# Tuning an antibody Fv against a Pseudoxanthomonas monooxygenase

The binder covers a patch of the Pseudoxanthomonas antibiotic biosynthesis monooxygenase where helices lie beside a strand near the C-terminus. The light chain sits over the hydrophobic seam between them, while the heavy chain reaches the far end of the strand and a more polar part of the helical surface. All structures here are computer models, and every effect on binding is predicted from them rather than measured.

Target sequence: MYPDTPPTSVSYRYGLATFIKVQEGARDAFIDVLGEVATVACQTPGCLDYIISLVPGEPHGVFVTEFWRSIDDQRGALHRPEIVALIERCSPLIDRVEQRALEPVA

Starting Fv: VH: EVQLVQSGAEVKKPGSSVKVSCKASGGSFRSDTYSWVRQAPGQGLEWMGVIAPIKGTDNYAQKFQGRVTITADESTSTAYMELSSLRSEDTAVYYCARTPNSEKYRYSLLYWGQGTLVTVSS VL: NFMLTQPHSVSESPGKTVTISCTRSSGKFNKKYLQWYQQRPGSAPTTVIYDANKRPSGVPDRFSGSIDSSSNSASLTISGLKTEDEADYYCQSLNPLIQVRVFGGGTKLTVL

H: and L: mark the binder's heavy and light chains, and residues without a prefix belong to the target. Numbering is sequential along each chain and follows no antibody scheme. Each candidate makes one replacement in the parent, meaning the best design so far.

## CDR-L1 at Pro92 and CDR-H2 at Arg75

The variant L:lysine 28 to methionine has about the same predicted affinity as its parent, the starting Fv, which stays in place. Both side chains rest against the target's Pro92. Methionine offers a long, flexible chain without the positive charge, so the charge appears to add little here.

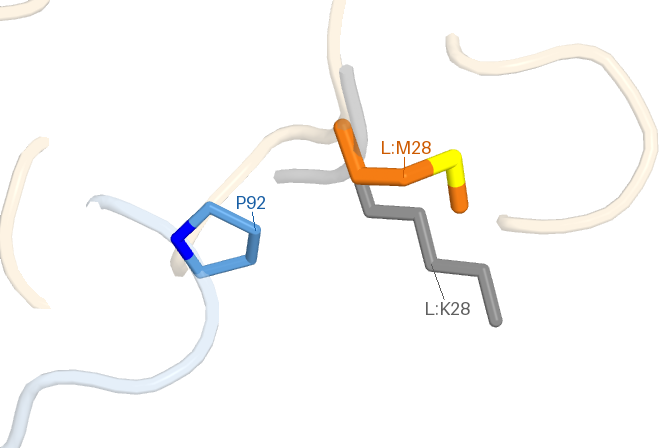
L:lysine 28 to methionine beside Pro92, with the old side chain in gray, the new one in orange and the target in blue. The close-ups each come from a single predicted structure, whose polar contacts are dashed; the discussion ignores those that don't recur across predictions.

Computed against the parent, H:aspartate 58 to tryptophan is flat for binding and is not kept. The aspartate forms a salt bridge with Arg75. Tryptophan gives that up, leans on Ile71 and has a backbone hydrogen bond with Arg75, while H:Lys55 loses its packing against Gln99. The gains and losses may roughly cancel.

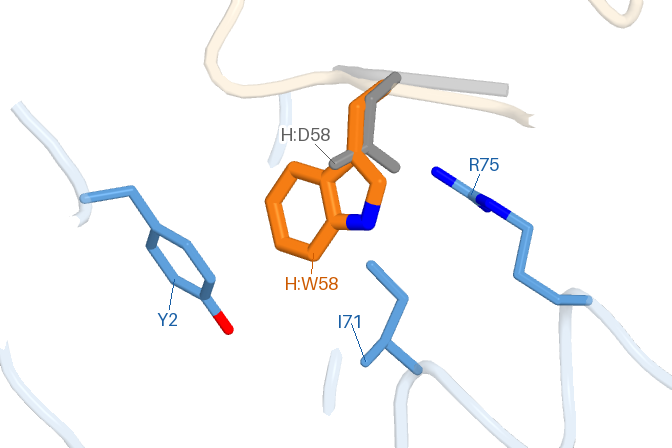
H:aspartate 58 to tryptophan, with the target's Tyr2, Ile71 and Arg75.

If the binder is given L:tyrosine 33 to phenylalanine, it is predicted to bind the target far better, and this candidate becomes the parent. The tyrosine hydrogen-bonds to the backbone of Asp95. Without the hydroxyl, the ring lies against Ile94 instead, and H:Tyr107 in CDR-H3 gains a hydrogen bond to the backbone of Val97.

A hydroxyl at an interface has to shed water, and its bond constrains where the ring can sit. Removing it plausibly lets the ring settle onto hydrophobic surface and helps CDR-H3 meet the strand.

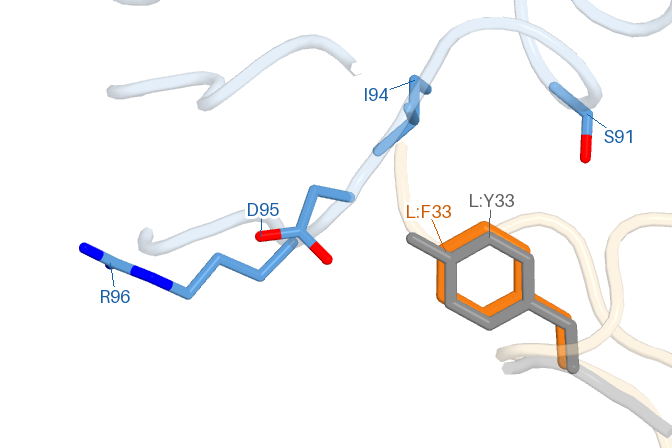
L:tyrosine 33 to phenylalanine, with the target's Ser91, Ile94, Asp95 and Arg96.

The variant H:aspartate 58 to serine comes out level in predicted affinity, so aspartate stays. The salt bridge to Arg75 gives way to side-chain and backbone hydrogen bonds with the same arginine, and L:Ser26 picks up a hydrogen bond to Glu88. Since both tryptophan and serine are tolerated, the salt bridge looks replaceable.

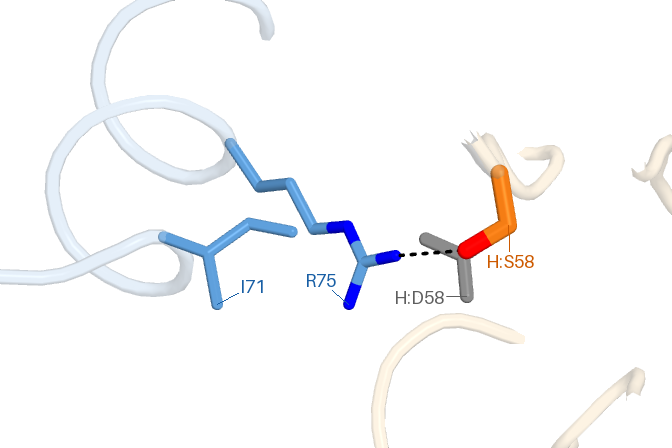
H:aspartate 58 to serine, with the target's Ile71 and Arg75.

## The rim near Arg100

Computed against the parent, H:isoleucine 54 to glutamate is positive for binding and is carried forward. Either residue only grazes Arg100, but elsewhere in CDR-H2, H:Thr57 now meets Ala101 and H:Asp58 adds a backbone hydrogen bond with Arg75. An acid may suit the neighborhood of an arginine better than a hydrophobic group does, or the loop may sit better as a whole. No salt bridge appears, so the residue's own contacts leave the gain unexplained.

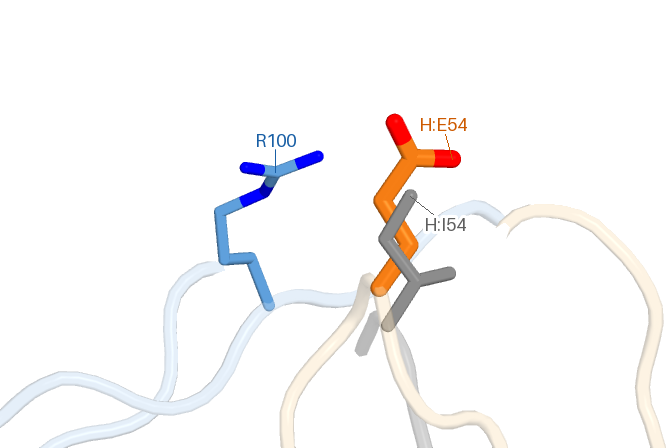
H:isoleucine 54 to glutamate, with the target's Arg100.

## The light chain from Ile87 to Val97

If the binder is given L:asparagine 30 to threonine, it is expected to bind worse, and the parent stands. The asparagine hydrogen-bonds to the backbone of Ser91 and Ile94, where the helix runs into a loop, and also touches Pro92. Threonine keeps only the Pro92 contact. Its shorter, branched side chain probably cannot reach the backbone groups that the amide spans.

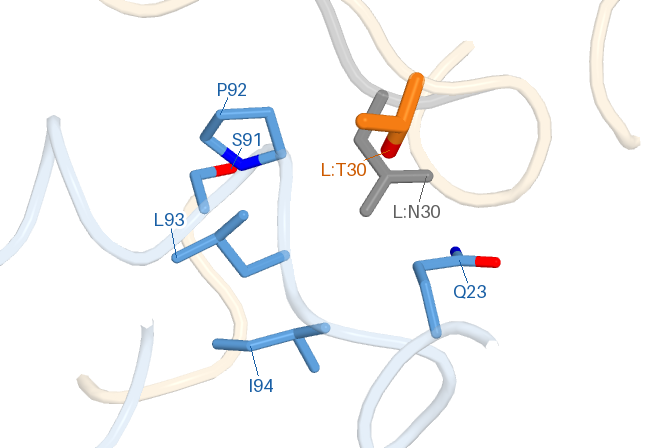
L:asparagine 30 to threonine, with the target's Gln23, Ser91, Pro92, Leu93 and Ile94.

The variant L:serine 26 to lysine leaves predicted affinity about where it is and is set aside. A lysine near Glu88 could in principle form a salt bridge, but in this comparison both residues merely brush the glutamate. Opposite charges at a water-exposed edge need not pair up.

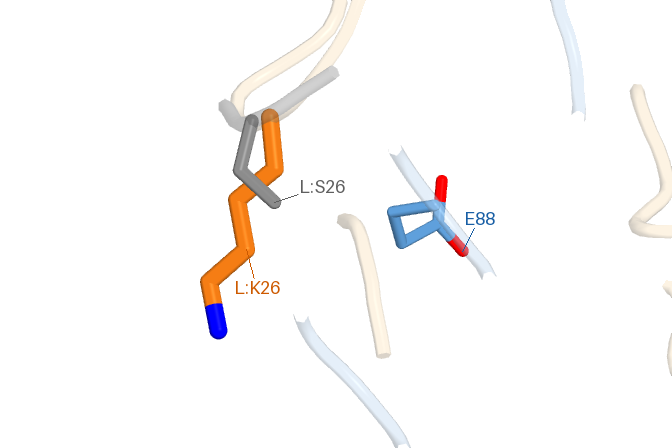
L:serine 26 to lysine, with the target's Glu88.

Computed against the parent, L:proline 96 to tyrosine is strongly negative for binding, so proline stays. This CDR-L3 proline nestles against Ile94 and Val97. Tyrosine keeps those neighbors and extends to Ile87, Cys90 and Ser91, while a salt bridge between L:Arg24 and Glu88 disappears.

Touching more of the target does not guarantee a better fit. The large ring may crowd the seam between helix and strand, and the loop also loses the backbone restraint that proline provides.

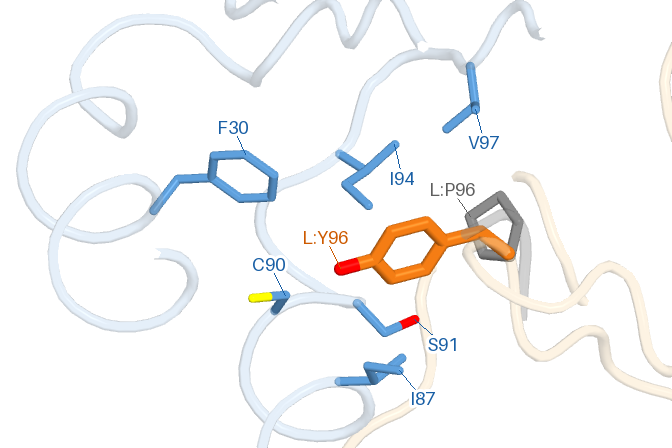
L:proline 96 to tyrosine, with the target's Phe30, Ile87, Cys90, Ser91, Ile94 and Val97.

If the binder is given L:asparagine 95 to glutamate, it is predicted to bind better, and this candidate is the new parent. In the outgoing parent, the asparagine makes only glancing contact with Ile87 and Glu88. Glutamate lies along Glu88 and hydrogen-bonds to Ser91, so its extra reach seems to outweigh any cost of bringing acids together. The L:Arg24 salt bridge to Glu88 is lost here too, which suggests that its loss alone does not explain the L:Tyr96 result.

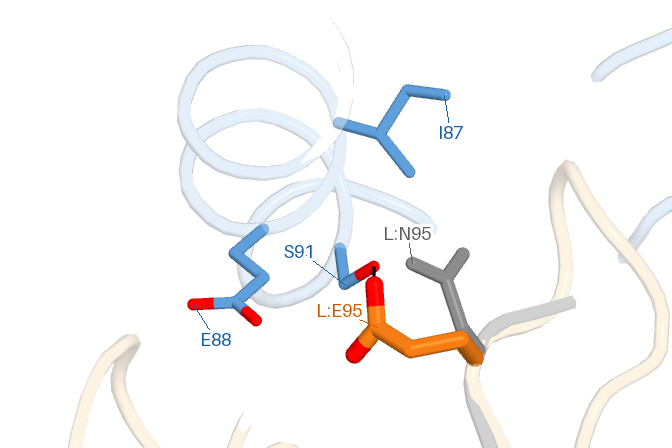
L:asparagine 95 to glutamate, with the target's Ile87, Glu88 and Ser91.

## The heavy-chain loops along the strand

The variant H:proline 53 to isoleucine is at parity in predicted affinity and is not adopted. Neither residue has a consistent contact with the target. Its neighbor H:Glu54 gains a backbone hydrogen bond with Arg100, to no evident benefit. CDR-H2 apparently manages without this proline's rigidity.

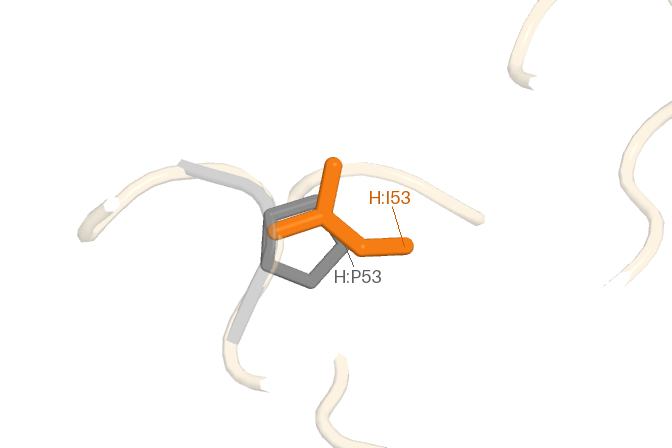
H:proline 53 to isoleucine, with no target residue near enough to be drawn.

Computed against the parent, H:glycine 56 to methionine is neutral for binding, and glycine stays. Both only skim Ala101, so the added side chain finds little to hold. H:Glu54 again gains the backbone bond with Arg100, and H:Lys55 comes up against that arginine. This adds packing but brings positive charges close together, and the effects may offset each other.

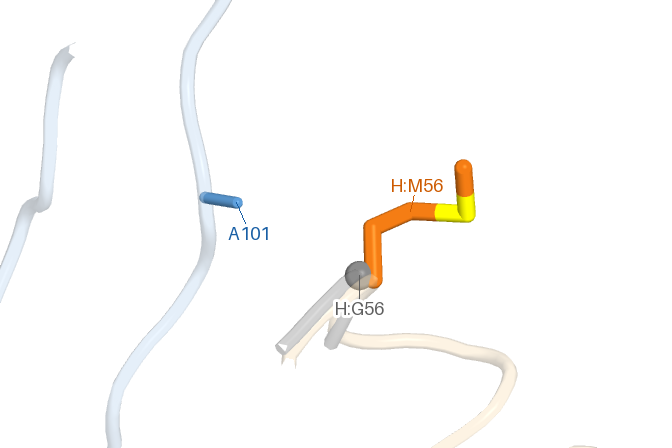
H:glycine 56 to methionine, with the target's Ala101.

If the binder is given H:arginine 106 to glutamate, it is expected to bind no differently, so the parent is unchanged. H:Arg106 in CDR-H3 lies against the target's Arg96 despite their like charges. Glutamate removes that repulsion but hardly reaches Arg96, and H:Tyr107 loses its own contact with that residue. Better electrostatics are perhaps paid for in lost packing.

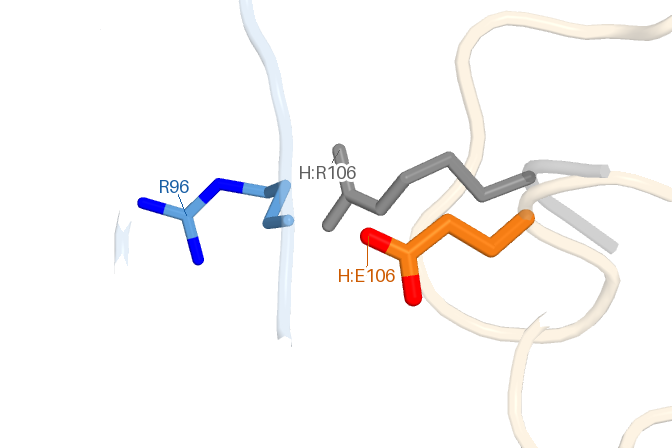
H:arginine 106 to glutamate, with the target's Arg96.

## CDR-L3 at Leu78 and His79

The variant L:isoleucine 98 to arginine roughly matches the parent in predicted affinity and is not carried forward. Isoleucine makes a simple hydrophobic contact with Leu78. Arginine hydrogen-bonds to the Leu78 backbone and to His79, and rests on Ile87. Those bonds may only just repay the cost of taking a charged group partly out of water.

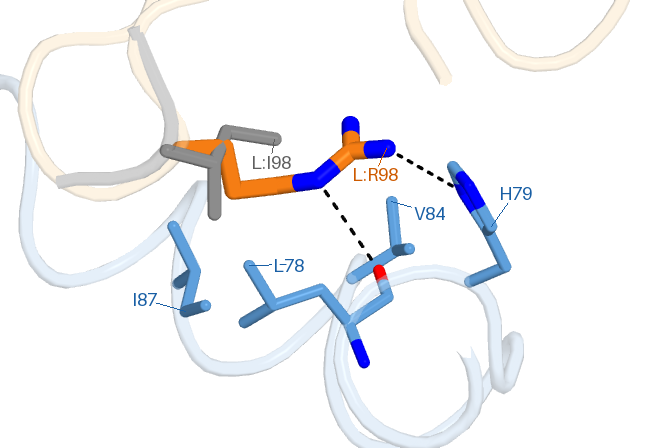
L:isoleucine 98 to arginine, with the target's Leu78, His79, Val84 and Ile87.

## The flanks at Gln99 and Pro92

Computed against the parent, H:lysine 55 to asparagine is flat for binding, and lysine is retained. Both residues lie against Gln99 and make a backbone-to-backbone hydrogen bond with Ala101. Asparagine adds a bond to the Gln99 backbone, and H:Glu54 gains its backbone bond with Arg100. Such bonds may do little more than replace bonds to water.

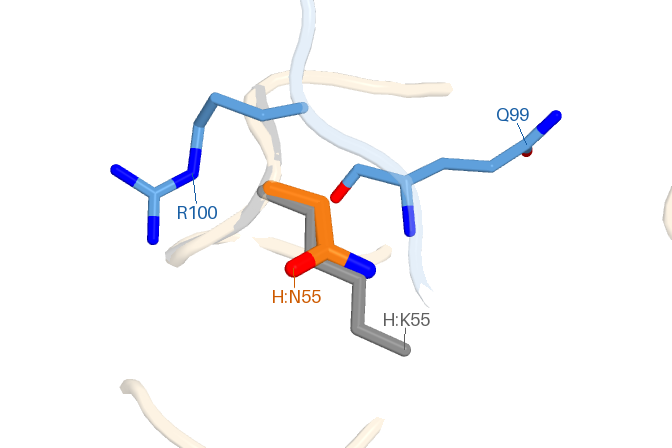
H:lysine 55 to asparagine, with the target's Gln99 and Arg100.

If the binder is given L:lysine 28 to alanine, it is predicted to bind about as well, and the parent stays. Even a methyl group preserves the contact with Pro92, which suggests that the outer part of the lysine contributes little.

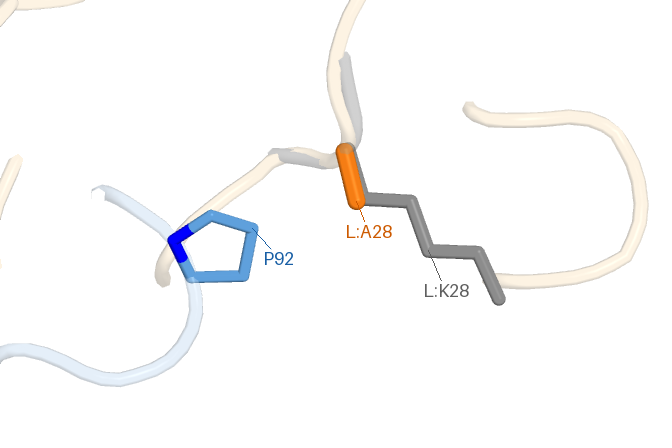
L:lysine 28 to alanine, with the target's Pro92.

The variant H:lysine 55 to glutamine shows no clear change in predicted affinity and is not kept. The Gln99 packing and the backbone bond with Ala101 both persist. Elsewhere, H:Glu54 gains the backbone bond with Arg100 and L:Ile98 reaches Ile87, while H:Thr57 loses touch with Ala101. As with asparagine, the position seems to work without a positive charge.

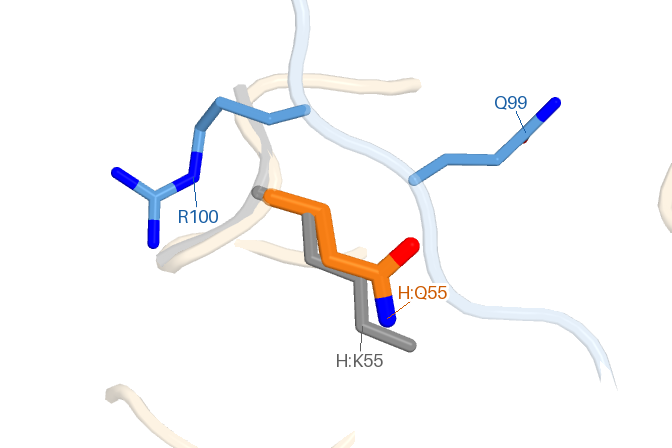
H:lysine 55 to glutamine, with the target's Gln99 and Arg100.

Computed against the parent, L:lysine 28 to valine is neutral for binding, so lysine remains. The branched valine meets Pro92 as lysine, methionine and alanine do. This contact appears indifferent to the sizes and shapes tried.

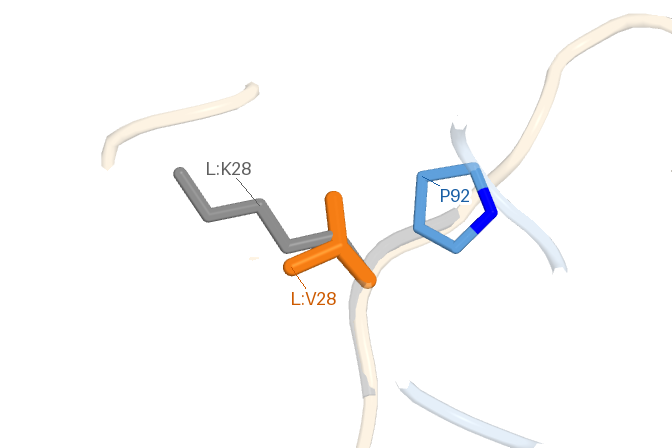
L:lysine 28 to valine, with the target's Pro92.

## The whole interface

The best design in the series carries L:tyrosine 33 to phenylalanine, H:isoleucine 54 to glutamate and L:asparagine 95 to glutamate. It is predicted to bind far better than the starting Fv, and its interface is modelled with confidence.

Final Fv: VH: EVQLVQSGAEVKKPGSSVKVSCKASGGSFRSDTYSWVRQAPGQGLEWMGVIAPEKGTDNYAQKFQGRVTITADESTSTAYMELSSLRSEDTAVYYCARTPNSEKYRYSLLYWGQGTLVTVSS VL: NFMLTQPHSVSESPGKTVTISCTRSSGKFNKKFLQWYQQRPGSAPTTVIYDANKRPSGVPDRFSGSIDSSSNSASLTISGLKTEDEADYYCQSLEPLIQVRVFGGGTKLTVL

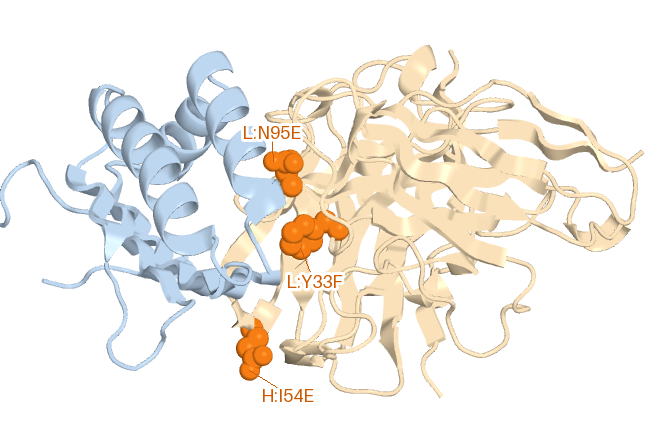
The final complex, with the target in pale blue, the binder in pale orange and the side chains that differ from the start as orange spheres.

The predictions favor a binder whose light chain fits closely over the stretch from Ile87 to Val97. That means a ring without a hydroxyl at L:Phe33 against Ile94, a compact L:Pro96 in the seam, an amide at L:Asn30 to bond with the target's backbone, and the longer reach of L:Glu95 toward Ser91. L:Leu97 sits among Ile20, Ile87, Cys90 and Ile94 and looks like a hydrophobic anchor, although no candidate tests it.

On the heavy chain, the predictions prefer glutamate to isoleucine at H:54, near Arg100. The backbone bond from H:55 to Ala101 survives every side chain tried there, and H:58 stays in touch with Arg75 with or without a charge. Positions H:53, H:56, H:106, L:26, L:28 and L:98 also accept the replacements tried, with no predicted gain. What the predictions advise against is restoring the hydroxyl at L:33, trading the L:30 amide for threonine, or putting a bulky ring in place of L:Pro96.